The target is a CPCC family cysteine-rich protein from Actinomycetes.

Target sequence: MEPRRRGCLHSSPARRAGRCPRTSQSADNALLESRWVRARLALKMGGMHLRYPCVCCGHLTLNDGPDSHQICPVCFWEDDVMHVRWPDRAGGANRSSLLDAQRDFIAIGACEGRFLEHVRPPDGDEPLDPNWRPIDLSRDRFESWAASVAAWPDDLTVLYWWRYRDNGFWRRG

Starting binder sequence: DDDEDFFELIKKLTFEQRKELRYELRKANEEFKKAIEEFLQNNPADPEDEEEFFKKFRKLRKKRRRARRKRIREFIKRVLK

A model of the two together, with the target as the first chain:
């Protein structure tokens, strides 16, 4: 029964005393979007080969996206933007929904168990995208099916949920 | 099943071969993307018909997936000859 009383010292308070990030507002979403845009431009200006993250595992395995329909060699997810727009829906190019596939990748290392014999670890040119994170439904909003289906955006990368902290592209739907 | 043979073939492709394949399939991919957009435009969401919508959508997507995989198999046979 002594833990936290004293734990103030060790783990929580000192470490985060006043150094908390300023924090989450609409400005935070604008900052994340700017960093995304600048990162993409820097890669283009440096002449580096442009890679896109797989939305299921986050590794930079794709040479085009979103909606390239390439199969990620790390988790075997097919890049079908339908699953990004409706991440709870199965039956696009993939049998699993994106939500289920992300959970399965974390648990077993493939987007579905049937691919365990086919997947491989990422190689050195396939690092985890530092901006990617799994979907977190407590902060990420997606298009509600019950509403009218809106038109697709011209720039499909706006559908990448990790570009936003707490307001996704479809929040207003 | 034929999906298993496909998965064994696809994992042999290098990043550069996947780039070449993407380029070779670009017109077919654009045609199927337009077909998907037309389908969505002609089949507006209706909460009472959600299951029927996705049944039709899956059928269209499955047809595209089969055609695409046939072309990918032909590509792989050429580059692994």
């Amino acid at each position: 029964m002594e833990p936290r009383r004293r734990g103030c010292l060790h783990s929580s308070p000192a470490r985060r005393a006043g150094r908390c990030p300023r924090t989450s507002q609409s400005a935070d979403n604008a900052l994340l979007e700017s960093r995304w845009v600048r990162a993409r431009l820097a890669l283009k200006m440096g002449g580096m080969h442009l890679r896109y993250p797989c939305v299921c595992c986050g590794h930079l395995t794709l040479n085009d996206g979103p909606d390239s329909h390439q199969i990620c060699p790390v988790c075997f997810w097919e890049d079908d933007v339908m699953h990004v727009r409706w991440p709870d829906r199965a039956g696009g190019a993939n049998r699993s929904s994106l939500l289920d596939a992300q959970r399965d990748f974390i648990a077993i290392g493939a987007c579905e168990g049937r691919f365990l014999e086919h997947v491989r670890p990422p190689d050195g040119d396939e690092p985890l995208d530092p901006n990617w994170r799994p979907i977190d439904l407590s902060r990420d909003r997606f298009e509600s099916w019950a509403a009218s289906v809106a038109a697709w955006p011209d720039d499909l990368t706006v559908l990448y949920w990790w570009r936003y902290r707490d307001n996704g592209f479809w929040r207003r739907g | 099943d034929d999906d298993e043979d496909f998965f064994e073939l696809i994992k042999k492709l290098t990043f550069e071969q996947r780039k070449e394949l993407r380029y070779e399939l670009r017109k077919a991919n654009e045609e199927f993307k337009k077909a998907i957009e037309e389908f969505l435009q002609n089949n507006p969401a209706d909460p009472e018909d959600e299951e029927e919508f996705f049944k039709k959508f899956r059928k269209l997507r499955k047809k595209r997936r089969r055609a695409r995989r046939k072309r990918i198999r032909e590509f792989i046979k050429r580059v692994l000859k």

All structures and outcomes here are computed predictions, and none has been confirmed by experiment.

Does K33R + P47I + K62N tend to improve or spoil the starting design's predicted binding? It tends to improve it. In the binder's second helix, K33 only grazes target D67. R33 forms a salt bridge with it, lies against target V81, W152 and L156, and hydrogen-bonds to W152 through the backbone. Arginine's broad, charged tip plausibly suits this mix of acidic and nonpolar neighbors. The binder's loop loses the contact P47 had with target A146, and position 62 stays off the interface. No edit is tested alone, and all three carry forward as the best design so far.

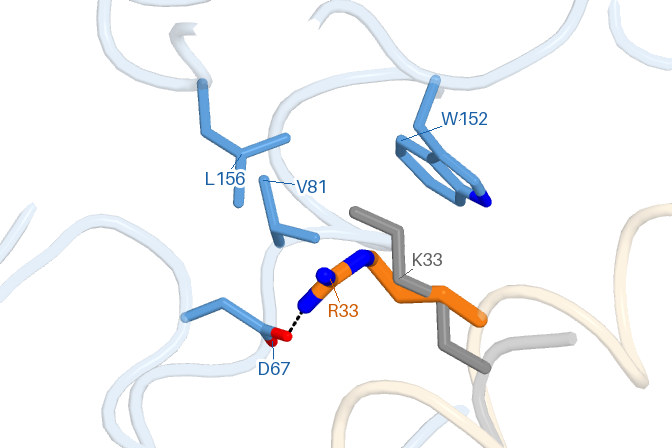
K33R beside target D67, V81, W152 and L156, with the old side chain gray, the new one orange and the target's residues blue. Each close-up shows one of several predicted models, with close polar atoms joined by dashes; the text follows the consensus of the predictions, so the two can differ.

Against the best design so far, is F7Y + E8Y + F15P predicted to be better, worse or a tie? Worse. In the binder's first helix, Y7 trades target F115 and H118 for I71 and P73, while Y8 loses H118. In the second helix, P15 gives up F15's contacts with target R51, L62 and N63. Proline has neither a large ring nor a backbone NH, which may contribute.

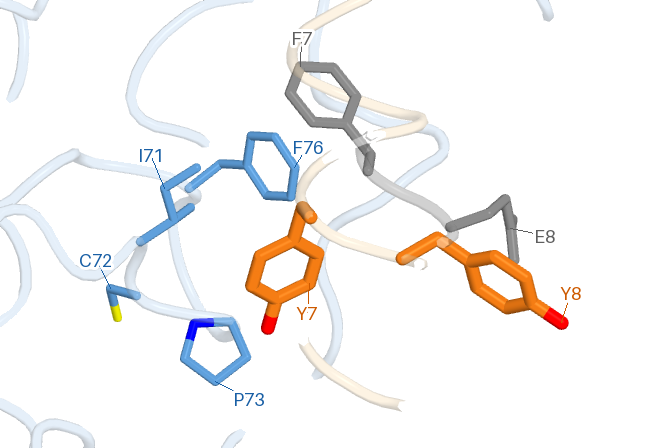
F7Y and E8Y with target I71, C72, P73 and F76.

Does E8D + F57T + R61M reduce the binder's predicted affinity? Yes, it reduces it. Binder D8 hydrogen-bonds to target H118, where E8 rested, but the third helix gives up more. Binder F57 covers target M82 and W145, whereas the small T57 only brushes G91. Binder M61 stays against target G92 but cannot make arginine's hydrogen bonds to the G91 and G92 backbone.

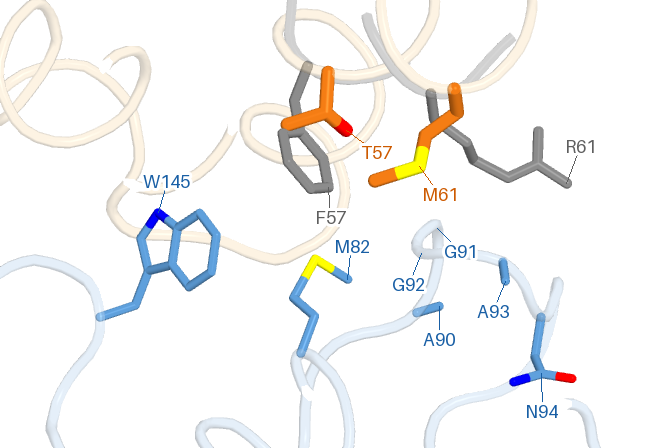
R61M and F57T with target M82, A90, G91, G92, A93, N94 and W145.

Is F15E + F57N expected to enhance or reduce affinity? It is expected to reduce it sharply. Binder E15 loses the phenylalanine's hold on target R51, L62 and N63, and binder N57 keeps target W145 but not M82. The binder also moves on the target. Two aromatic rings have become polar groups, so lost nonpolar packing is a likely cause.

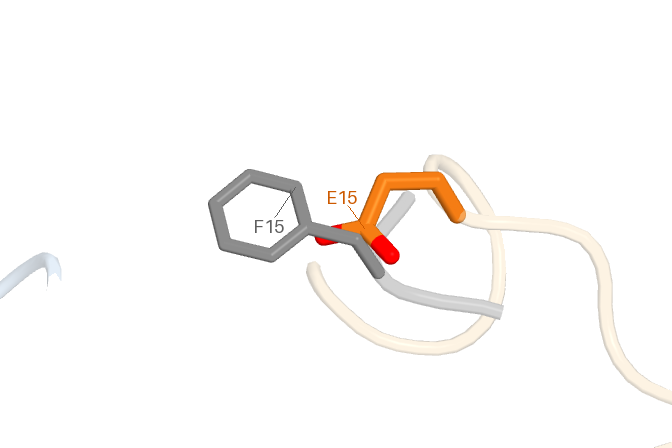
F15E, with no target residue near enough to be drawn.

Does R22E + R33H + F53L enhance modelled binding? No, it greatly reduces it, and the binder cannot be placed reliably. In the second helix, binder R22 and R33 pair with target D64 and D67. Glutamate would repel the first, and a short, mostly neutral histidine is a poor partner for the second. In the third helix, L53 replaces a ring that rests on target W145. Any of these could matter.

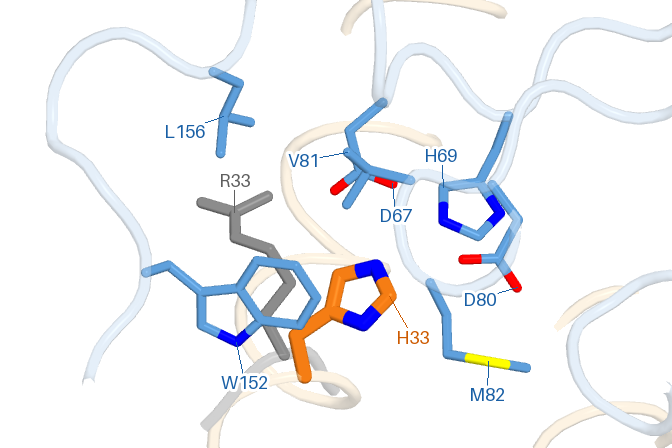
R33H laid onto the earlier design's pose, with target D67, H69, D80, V81, M82, W152 and L156.

True or false: R22N + R33I is predicted to favor binding over the best design so far. False; it would strongly disfavor it, and again no trustworthy complex emerges. Neither new side chain can form the salt bridges to target D64 and D67. Isoleucine is nonpolar enough for target V81 and L156 but lacks arginine's reach. The two losses cannot be separated here.

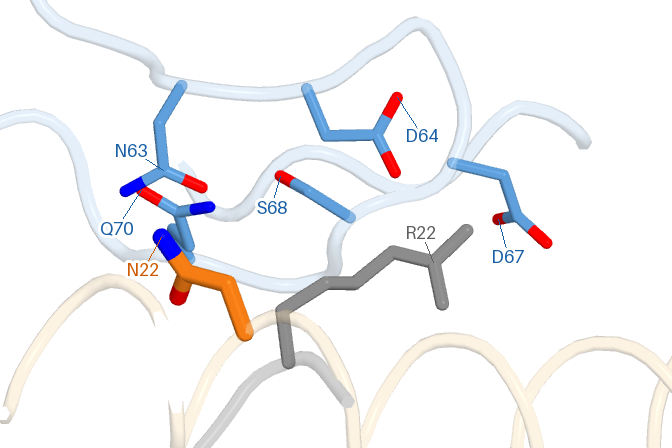
R22N laid onto the earlier design's pose, with target N63, D64, D67, S68 and Q70.

Would F7Y + K11L + F15P tend to help or spoil predicted binding? It tends to spoil it badly. Binder Y7 meets target I71, F76 and F115 but leaves H118. Nearby, binder L11 keeps target F76 and H118, though without lysine's hydrogen bond to H118. Binder P15 merely skims target N63, and the binder's R18 and K19 lose contacts too. All three variants lacking F15 fare worse, although each carries other edits.

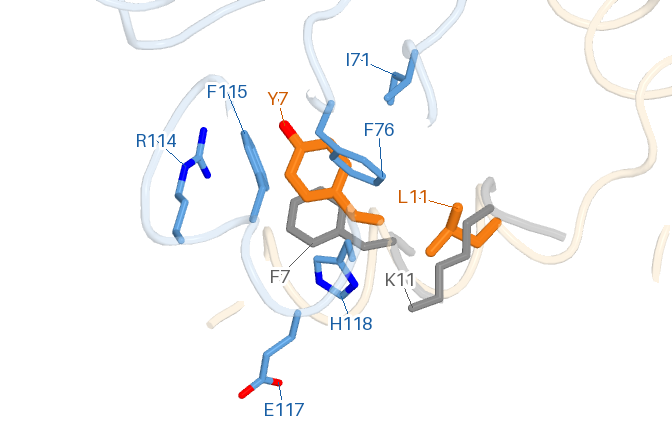
F7Y and K11L with target I71, F76, R114, F115, E117 and H118.

Should F57T alone be tagged better, worse or a tie in the predictions? Far worse, with no dependable placement of the binder. This isolates the binder ring that covers target M82 and W145. Threonine is probably too small and polar to replace it, and its branched side chain suits helices poorly. The contacts do not explain why the same edit costs less alongside E8D + R61M.

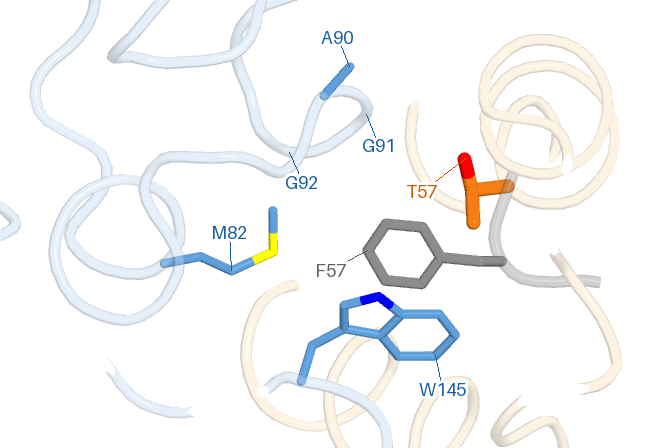
F57T with target M82, A90, G91, G92 and W145.

Does I10N lower the computed affinity? Yes, it lowers it greatly. In the binder's first helix, I10 sits against target I71 and F76, while N10 makes no lasting contact. The binder shifts, and its F7 also leaves target F76. New salt bridges elsewhere do not compensate, suggesting that a polar amide is ill suited to this greasy patch.

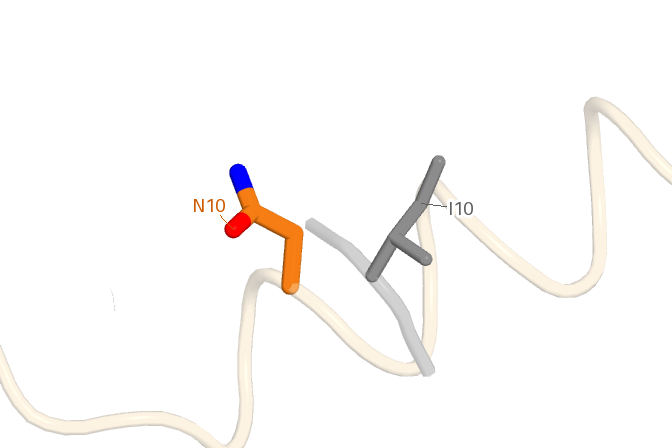
I10N, with no target residue near enough to be drawn.

Is K34I + A45L expected to be affinity-enhancing or affinity-reducing? Strongly reducing, and the binder's position becomes uncertain. Binder K34, in the second helix, has only a glancing contact with target W152, and binder A45, in the following loop, nestles against target A146. Leucine might crowd that spot, but these modest contacts do not explain so large a drop.

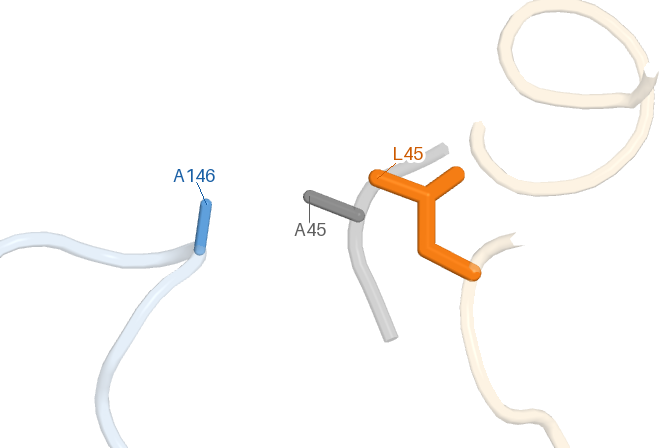
A45L laid onto the earlier design's pose, with target A146.

Does D3K + R22S enhance predicted binding? Yes, it enhances it. Near the start of the first helix, binder D3 has no stable partner. K3 lies along target I71, F76 and F115 and hydrogen-bonds to N94, plausibly using both its nonpolar stem and its amine. Binder S22 replaces the salt bridge to target D64 with a hydrogen bond, so arginine is dispensable there in this pairing. The binder settles differently, with its E4 against target F115 and H118. The edits share the credit and both join the best design so far.

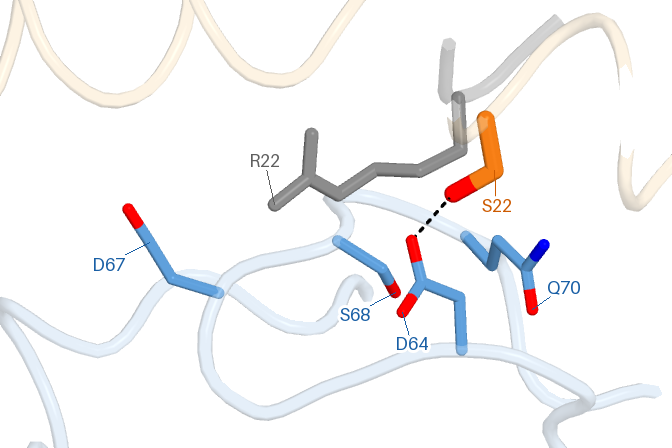
R22S with target D64, D67, S68 and Q70.

True or false: relative to this new best, K19S + Y23D + N29T would favor modelled binding. False; it would disfavor it. All three lie in the binder's second helix. S19 loses target N63 and only brushes H49, while D23 puts a negative charge where tyrosine grazed target D64. T29 loses asparagine's contact with target H69 and its hydrogen bonds to the D67 and S68 backbone. The binder moves and its S22 and R26 lose their bonds to target D64, so a looser grip on this loop may be responsible.

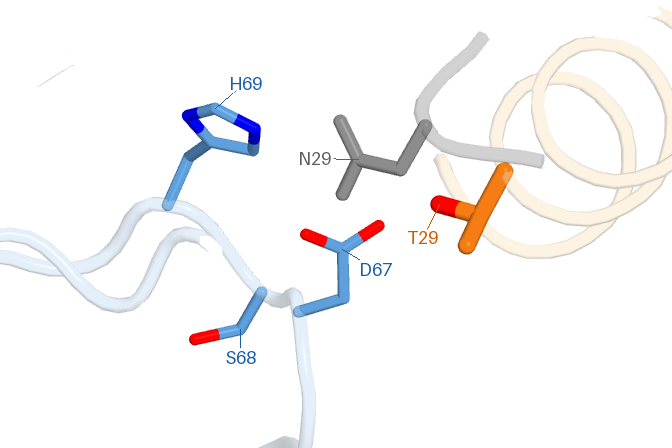
N29T with target D67, S68 and H69.

Is E4Y + L40E + R64E likely to improve or spoil predicted binding? It spoils it severely, leaving no credible bound arrangement. Binder E4 lies against target F76, F115 and H118, where tyrosine would add bulk, and binder R64 has no regular partner. Binder L40, in the second helix, touches target W86 and W145. Placing a charge against two tryptophans is a plausible problem, though it is not isolated.

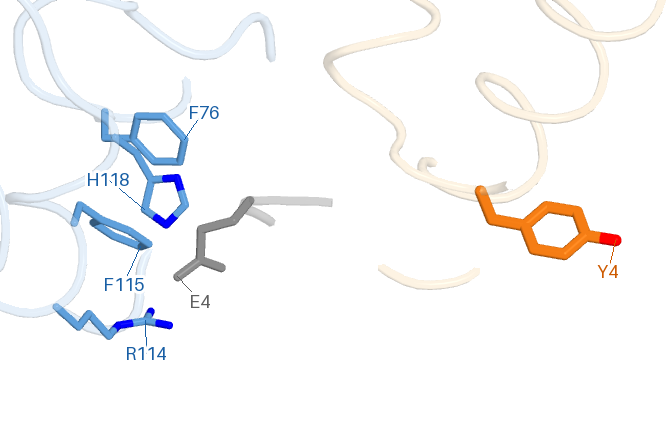
E4Y laid onto the earlier design's pose, with target F76, R114, F115 and H118.

Is E4R + R33N + R68E modelled as better, worse or tied? Far worse, and the binder docks another way. Binder R4 leaves the target's F76 patch for W152 and P153, while binder N33 leaves the D67 and W152 site for target R95 and R114. In the third helix, E68 loses arginine's contact with target H69 and its salt bridge to target E78. These changes of charge probably undermine the original arrangement.

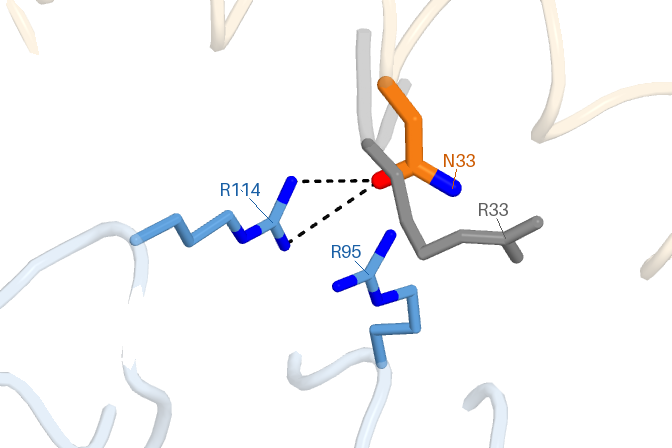
R33N with target R95 and R114.

Does R33E + Q41V + F57I weaken the predicted affinity? Yes, by a large margin, again with a different docking. Binder E33, which target D67 would repel, pairs instead with target R114 and touches R95. Binder I57 moves from target M82 and W145 to F76, and binder V41 loses a faint contact with target V149. A new salt bridge seems little help when the original anchors are gone.

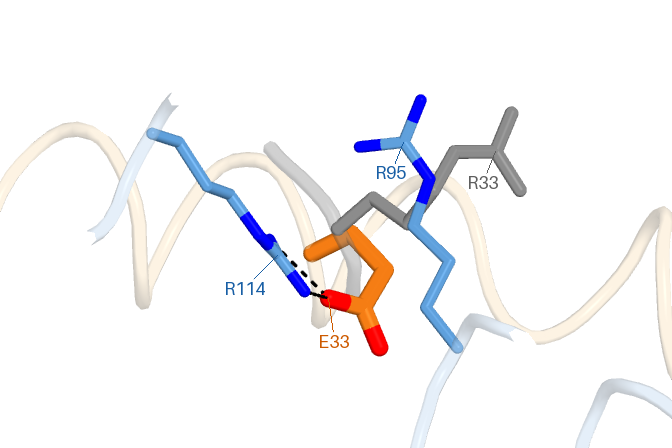
R33E with target R95 and R114.

Is E16D + I36M expected to raise or lower affinity? It is expected to do neither. Both sit in the binder's second helix. Position 16 has no consistent contact before or after, and M36 touches target M82 and W86 just as I36 does. One nonpolar side chain apparently substitutes for the other, despite small losses at binder N29 and R33. The edits are not kept.

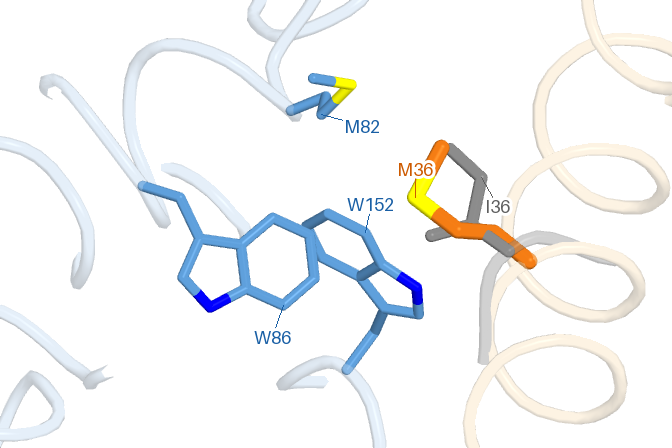
I36M with target M82, W86 and W152.

Does R64F strengthen computed binding? Yes, it does, and it joins the best design so far. Neither side chain at this position in the binder's third helix holds a persistent contact with the target. The only gain is distant, between binder A45 and target A146, so the contacts do not explain the improvement.

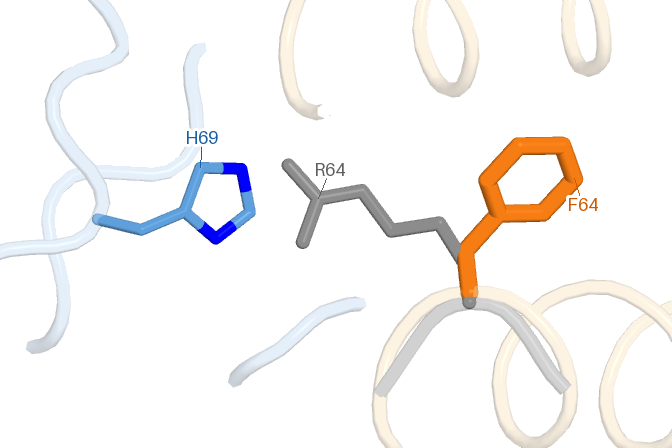
R64F with target H69.

True or false: R61L + R69K is predicted to favor binding over the best design so far. False; binding would be about the same. In the third helix, binder L61 stays against target G92 without arginine's hydrogen bonds to the G91 and G92 backbone, and binder K69 loses a slight contact with target E78. Those bonds appear expendable, or are offset by gains such as a salt bridge from binder D1 to target R95. The edits are not kept.

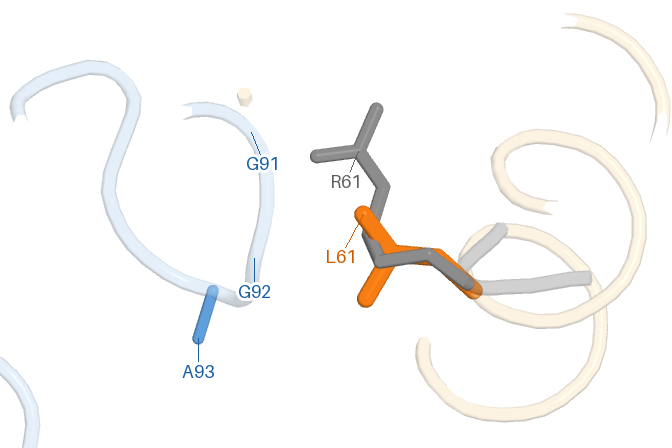
R61L with target G91, G92 and A93.

The best design overall carries D3K + R22S + K33R + P47I + K62N + R64F. It is predicted to bind far better than the start, with a confidently modelled interface.

Final binder sequence: DDKEDFFELIKKLTFEQRKELSYELRKANEEFRKAIEEFLQNNPADIEDEEEFFKKFRKLRNKFRRARRKRIREFIKRVLK

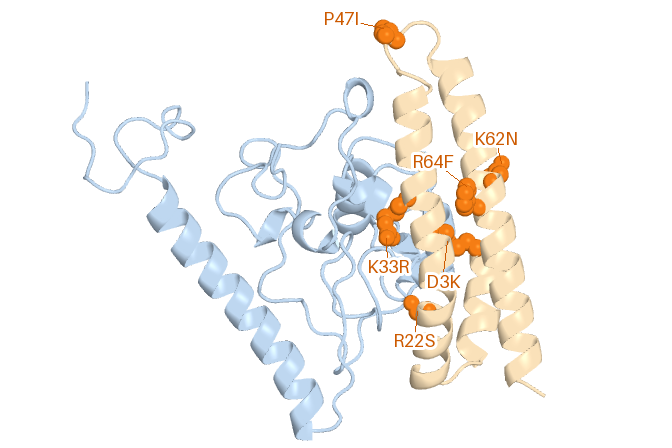
The whole final complex, with the target pale blue, the binder pale orange and the side chains that differ from the start as orange spheres.

The predictions favor a binder that covers the target's nonpolar patches while complementing its acidic residues. Binder F57, against target M82 and W145, has the most direct support as a large aromatic anchor. Binder F53, L40 and isoleucine or methionine at 36 extend that packing across target M82, W86 and W145. The target's I71, F76 and F115 patch is served by binder K3, E4 and F7, and binder position 10 favors isoleucine over asparagine. Binder F15 appears worth keeping against target R51 and N63.

Among polar contacts, the predictions favor arginine at binder position 33, reaching target D67 and W152; every replacement tried fares far worse, though always with other edits. Binder S22, R26 and N29 hold the target's loop from D64 to S68, and binder R68 pairs with target E78. Binder position 61 seems more tolerant, and phenylalanine is favored at 64 for unclear reasons. The changes to avoid are small or polar replacements for the nonpolar anchors, proline at binder position 15, and acidic side chains facing target D64, D67 or E78.